# Fitting a nanobody to the toxin CcdB

This site on the bacterial toxin CcdB posed a mixed chemical problem: flexible, positively charged arginines lay beside loops that exposed nonpolar side chains and polar backbone. Any binder covering such a surface must compensate for the water it displaces.

Target sequence: MRQFDVHRNLGTTRAGYPYLIVLQSSLFRESDRRVVIPLARTARRSPGNGQLHPVFEIEGQSCSLMTLDLLTVPTDRLGPLVTNLAAESDAIIAAVDWMMNRGFG

Starting nanobody: EVKLVESGGGLVQPGGSLRLSCAASGSTFSLKAAGWYRQTPGKQRDLVADIIDPDDANYGDSVKGRFTISRDNTKNTVYLQMNSLKPEDTAVYYCYGIGPDGPEYWGQGTQVTVSS

Co-folded model of the target and the binder:
Amino acid sequence: MRQFDVHRNLGTTRAGYPYLIVLQSSLFRESDRRVVIPLARTARRSPGNGQLHPVFEIEGQSCSLMTLDLLTVPTDRLGPLVTNLAAESDAIIAAVDWMMNRGFG
Amino acid sequence: EVKLVESGGGLVQPGGSLRLSCAASGSTFSLKAAGWYRQTPGKQRDLVADIIDPDDANYGDSVKGRFTISRDNTKNTVYLQMNSLKPEDTAVYYCYGIGPDGPEYWGQGTQVTVSS
């Protein structure tokens, strides 16, 4: 398990959220849980705020990071590894920071 | 060592049917989830179907209504019934499974060719 690994979603929501991206550091790999954000096909979910919901291409499809749907899942609900988005980590971390930022004026 | 072994591929005419099987051998556990991908040379792989419980299967848009995934946990085997086959279904079909605690297992692939 590496941070920003993208797996197929093998949970009950997988029809609407085909992928899960791992936010959890490999320092916590011994846990039987994974902190993830689901990815939805952009055509099925409106992207809304691009900073909060950045878009990535995964298996040839545009997918939105559904940051407000952050959750934990058991490790056996992560399907096959698809890709790793560490190269996009700035956008992903910024989306999470935006969701959790306490810097409102 | 856990091995996934695929069978049932071959040549079939358009409109025909095939049944693919994927058996998990060497396993002392049941798979937690299983599924099928397919790949055509030069293209990205496609999810065909996955199954987590007998009543919880998911299908790719291009195969929904024509393909049915099922599993037999007593034989640790996953099946893909493929009906109304089209030339676009021609691909190498790969079985995968997810074990307890998340390890993924893959089959070797079986060729399906749909041609008149």

All structures and effects on binding were computational predictions, not measurements. Numbering is sequential along each chain, with no antibody scheme, and all mutations belong to the binder.

Initially, the binder's CDR2 loop met target Leu10 and Arg14, while CDR3 and nearby framework residues gathered around target Pro80. This design was the first baseline, meaning the best design so far, from which each variant was built.

## p.Asp50Ser/p.Asp56Asn/p.Asp101Asn

In this variant, the predicted interaction was greatly weakened. Binder Asp50 and Asp56 in CDR2 had formed salt bridges with target Arg14, and Asp101 in CDR3 had shared a backbone hydrogen bond with target Thr75. The variant could not be placed reliably, so lost charge pairing was only a plausible explanation.

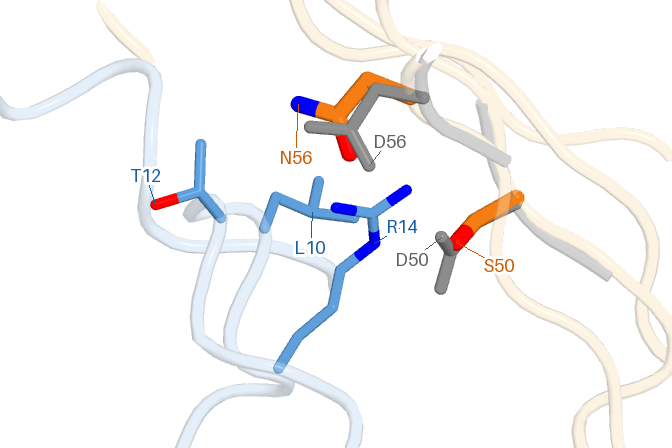
Mutations p.Asp56Asn/p.Asp50Ser are overlaid on the baseline pose near target Leu10, Thr12 and Arg14, with old side chains gray, new ones orange and target residues blue. Throughout, dashed lines are the polar contacts of just the one model drawn; the text follows the consensus of the predictions, so the two can differ.

## p.Asp50Tyr/p.Ala57Thr/p.Asp101Glu

As a variant of the baseline, this was a far weaker predicted binder, with no dependable pose. A bulky, neutral tyrosine replaced an acid paired with target Arg14, which might have disrupted the site. Binder Ala57 had only grazed that arginine and position 101 kept its charge, but neither mutation could be excluded.

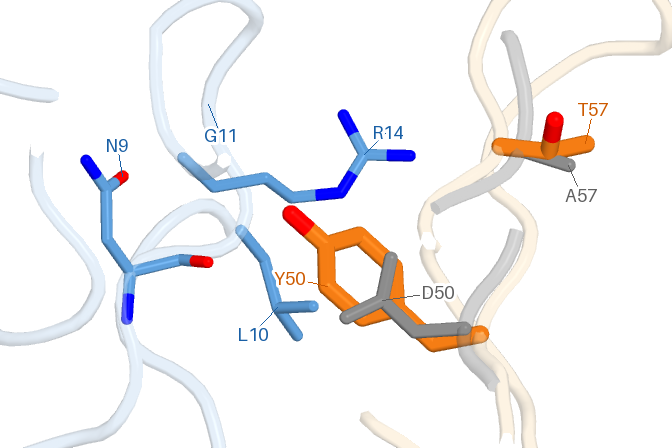
Mutations p.Asp50Tyr/p.Ala57Thr are overlaid on the baseline pose near target Leu10 and Arg14.

## p.Ile52Val

Built from the baseline, p.Ile52Val was the stronger predicted binder and was carried forward. In CDR2, isoleucine had rested against target Leu10, Thr12 and Arg14. Valine, one carbon smaller, met target Leu10 and Arg77. It perhaps let the loop settle more comfortably, although binder Ala33 and Gln44 gave up contacts.

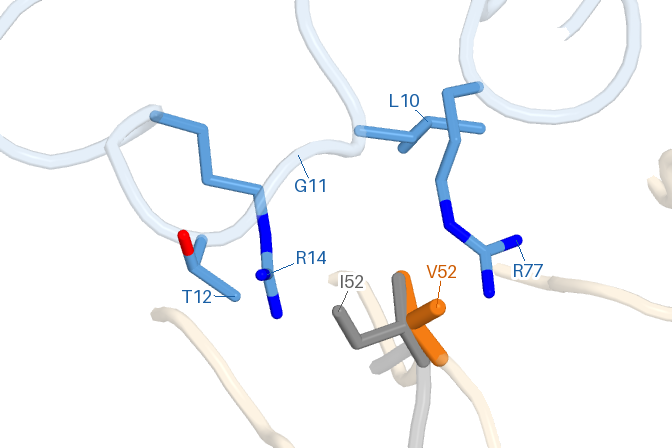
Mutation p.Ile52Val is shown with target Leu10, Thr12, Arg14 and Arg77.

## p.Ala57Glu/p.Asn58Ala/p.Gly102Asn

The binder with these mutations was a stronger predicted hit and became the baseline. In CDR3, Gly102 had merely brushed target Thr75 and Asp76. Asparagine hydrogen-bonded to the backbone of target Leu78 and Gly79 and lay against Gly79 and Pro80. Binder positions 57 and 58 kept their contacts with target Arg14.

The pose also shifted, exchanging several contacts and pairing framework Asp46 with target Arg41. An amide suits exposed backbone because it both donates and accepts hydrogen bonds, but its contribution was not isolated.

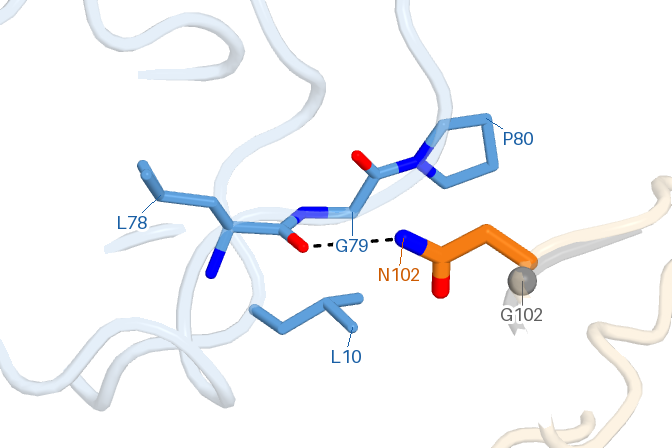
Mutation p.Gly102Asn is shown near target Leu78, Gly79 and Pro80, with the old binder overlaid on the new pose.

## p.Asp50Glu/p.Ile98Val/p.Asn102Gln

In this variant, the modelled interaction was weakened. Binder Glu50 retained the salt bridge to target Arg14, but Val98 lost target Leu10, and Gln102 lost both the hydrogen bond to target Gly79 and the packing against Pro80. Since each mutation conserved chemical character, side-chain length probably mattered.

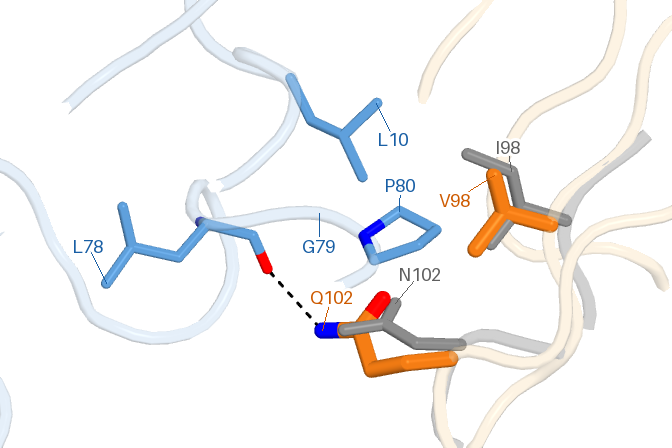
Mutations p.Asn102Gln/p.Ile98Val are shown with target Leu10, Leu78, Gly79 and Pro80.

## p.Asp50His/p.Asp56Val/p.Tyr59Leu

Relative to the baseline, this was a much weaker predicted binder. Both acids that had held target Arg14 were removed, along with a tyrosine that skimmed target Ala15. No trustworthy pose emerged, but the result again suggested a need for negative charge.

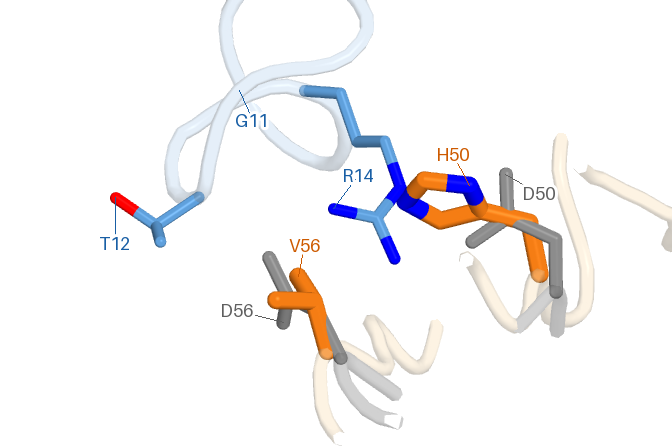
Mutations p.Asp50His/p.Asp56Val are overlaid on the baseline pose near target Thr12 and Arg14.

## p.Ala33Leu/p.Ala34Val/p.Pro54Gly

Made from the baseline, this variant was the stronger predicted binder and replaced it. None of the old residues had steadily contacted the target, and afterward only Leu33 in CDR1 brushed target Leu10. Elsewhere, binder Asp53 gained a salt bridge with target Arg77, and binder Lys32 took over from Val52 and Ile98 against target Leu10. Direct contacts did not explain the gain; altered packing or a more flexible CDR2 might have repositioned neighboring residues.

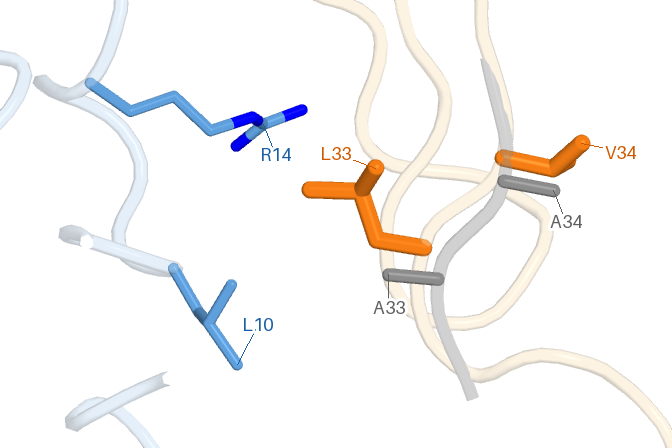
Mutations p.Ala33Leu/p.Ala34Val are shown with target Leu10 and Arg14.

## p.Ile98Arg

The binder with p.Ile98Arg was a far weaker predicted hit. In CDR3, isoleucine had made nonpolar contact with target Pro80. A long, positive side chain probably suited neither that ring nor the surrounding target arginines, though the pose was too uncertain to tell.

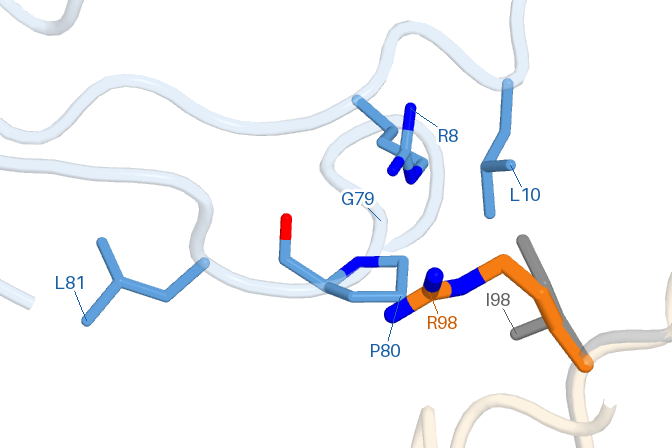
Mutation p.Ile98Arg is overlaid on the baseline pose near target Arg8, Leu10 and Pro80.

## p.Thr28Ile/p.Glu57Ala/p.Ala58Ser

In this variant, the computed interaction was weakened. Binder position 28 in CDR1 still had no stable contact, while positions 57 and 58 met target Arg14 as before. Framework contacts with target Gln61, Arg41 and Ala15 disappeared, but the mutated residues offered no clear explanation.

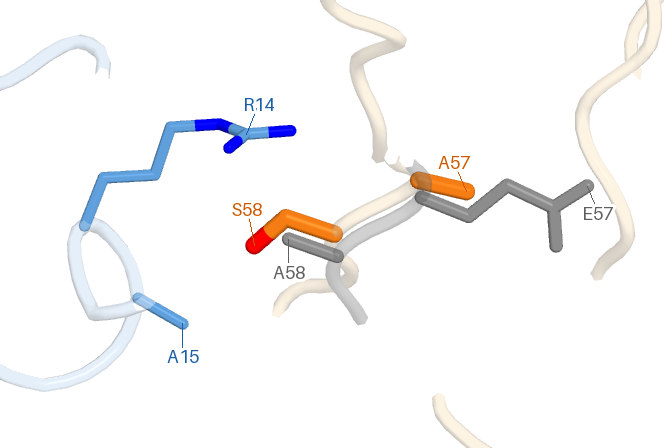
Mutations p.Ala58Ser/p.Glu57Ala are shown with target Arg14 and Ala15.

## p.Asp56Asn/p.Tyr59Trp/p.Tyr96Pro

As a variant of the baseline, this was a far weaker predicted binder and lacked a reliable pose. It removed a charge facing target Arg14, added bulk near target Ala15, and replaced a tyrosine hydrogen-bonded to target Arg8. Proline might also have distorted the base of CDR3.

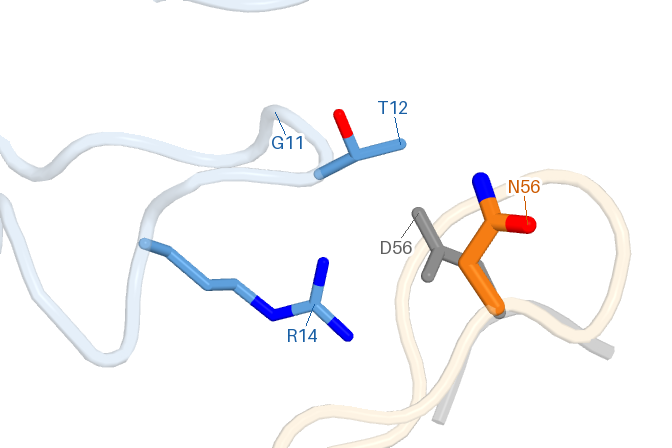
Mutation p.Asp56Asn is overlaid on the baseline pose near target Thr12 and Arg14.

## p.Asp50His

Built from the baseline, p.Asp50His was by far the weaker predicted binder. Histidine still lay against target Arg14 and hydrogen-bonded to it, but the salt bridge was gone. This single mutation gave the clearest evidence that a mostly neutral ring could not stand in for the small acid.

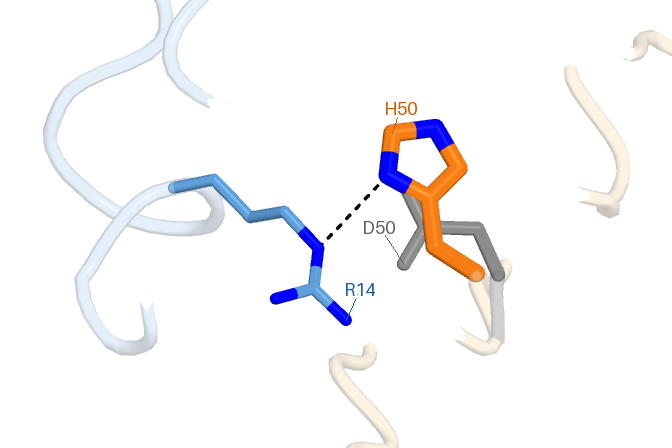
Mutation p.Asp50His is shown with target Arg14.

## p.Glu57Ile/p.Pro100Lys/p.Pro103Thr

The binder with these mutations was a comparable predicted hit, and the baseline stayed. Binder Ile57 grazed target Arg14 as glutamate had, and neither CDR3 position made steady contact before or after. The salt bridge from binder Asp46 to target Arg41 vanished, suggesting it was dispensable.

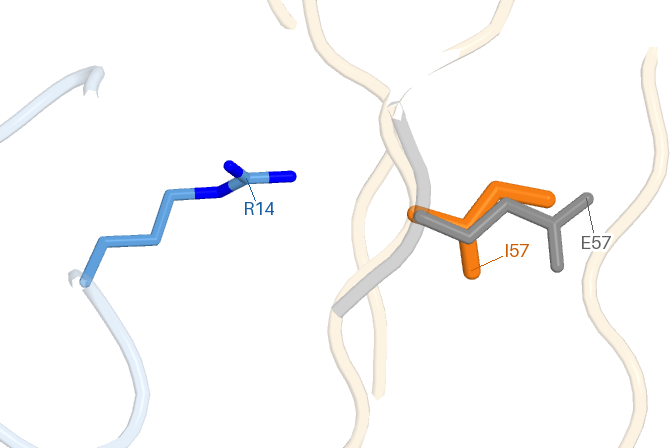
Mutation p.Glu57Ile is shown with target Arg14.

## p.Ile51Lys/p.Asn102His/p.Glu104Leu

In this variant, the predicted interaction was greatly weakened. Binder Glu104 had formed a salt bridge with target Arg8 and rested on target Pro80, whereas leucine only brushed the proline. Hydrogen bonds from binder positions 102 and 96 to target Gly79 and Arg8, respectively, were also lost, and lysine put positive charge near target Arg14. Any of these could have contributed.

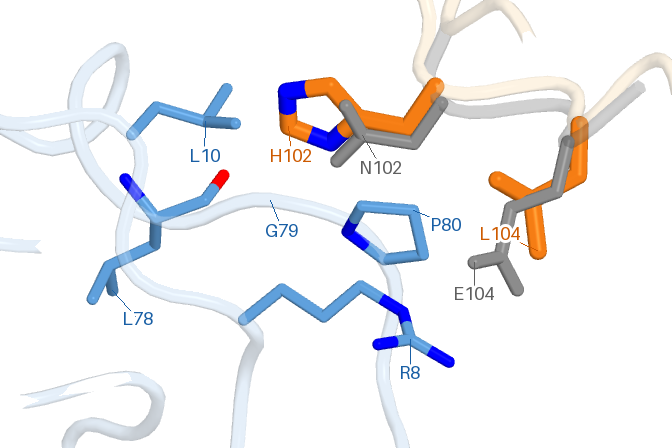
Mutations p.Asn102His/p.Glu104Leu are shown with target Arg8, Leu78, Gly79 and Pro80.

## p.Asp53Asn/p.Asp56Ile/p.Asn102Thr

Compared with the baseline, this was a much weaker predicted binder. Binder positions 53 and 56 lost their salt bridges to target Arg77 and Arg14, although Ile56 kept a backbone hydrogen bond. Binder Thr102 no longer bonded to the target backbone. The damage was probably shared among these polar contacts.

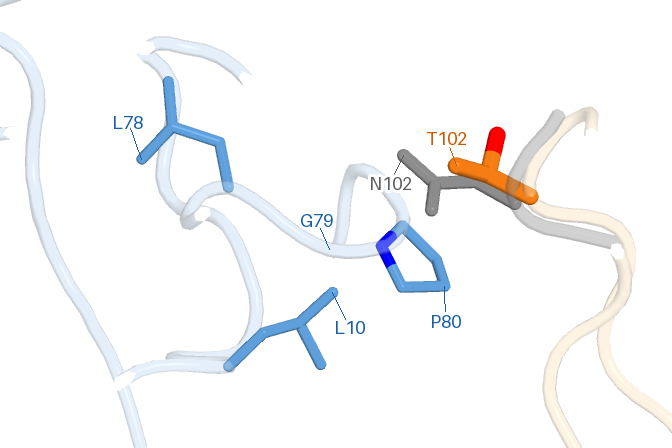
Mutation p.Asn102Thr is shown with target Leu78, Gly79 and Pro80.

## p.Asp50Glu/p.Ile51Trp/p.Asp53His

Derived from the baseline, this variant was by far the weaker predicted binder. Binder Glu50 still paired with target Arg14, but His53 lost the salt bridge to target Arg77. Binder Trp51 lost isoleucine's faint contact with target Arg14, and its bulk might have disturbed CDR2.

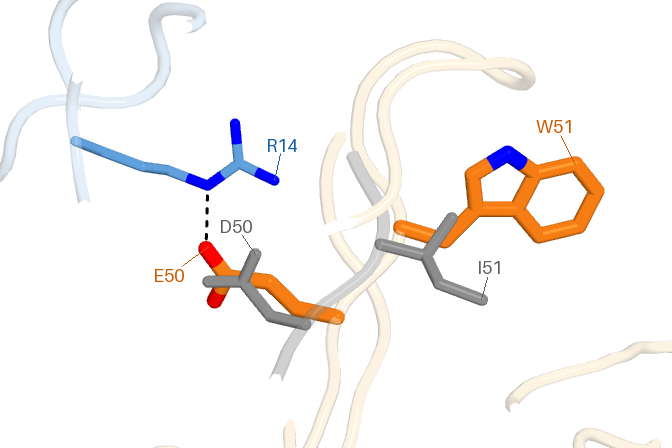
Mutations p.Asp50Glu/p.Ile51Trp are shown with target Arg14.

## p.Ile98Leu

The binder with p.Ile98Leu was a weaker predicted hit. Leucine kept target Pro80 and reached target Leu10, but binder Lys32 lost its hold on Leu10, and framework contacts with target Arg41 and Ala15 disappeared. Moving the side chain's branch point apparently gained local contact at the expense of overall fit.

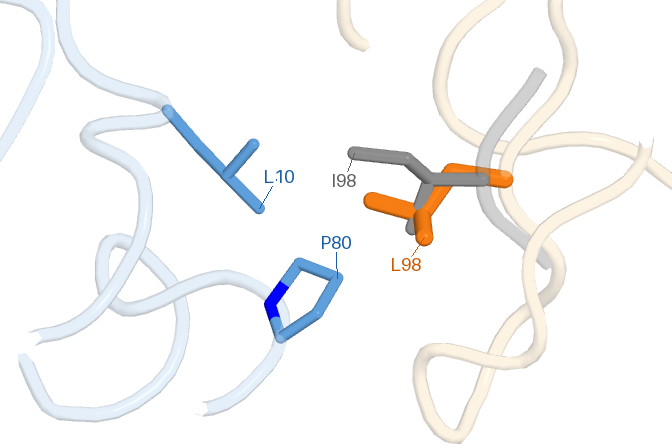
Mutation p.Ile98Leu is shown with target Leu10 and Pro80.

## The final design and what CcdB asked of it

The best design combined p.Ile52Val, p.Ala57Glu/p.Asn58Ala/p.Gly102Asn and p.Ala33Leu/p.Ala34Val/p.Pro54Gly. It was predicted to bind far better than the start, through a confidently modelled interface.

Final sequence: EVKLVESGGGLVQPGGSLRLSCAASGSTFSLKLVGWYRQTPGKQRDLVADIVDGDDEAYGDSVKGRFTISRDNTKNTVYLQMNSLKPEDTAVYYCYGIGPDNPEYWGQGTQVTVSS

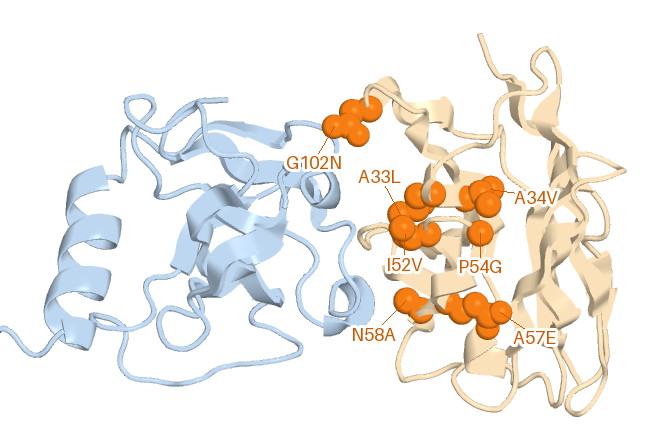
The final complex is shown with the target pale blue, the binder pale orange and side chains differing from the start as orange spheres.

The predictions favored acids facing the target's arginines: binder Asp50 and Asp56 at Arg14, Asp53 at Arg77, and Glu104 at Arg8, with only Asp50 tested alone. They also favored a compact valine at binder position 52, isoleucine at 98 against target Pro80, and, on evidence from combined mutations, a short amide at 102 along the backbone of target Leu78 and Gly79.

They tolerated changes at binder positions 57, 100 and 103, but disfavored neutralizing the key acids or placing arginine at 98. Even conservative swaps at the central contacts could lower predicted binding, so the site appeared to need side chains matched in length and shape as well as charge.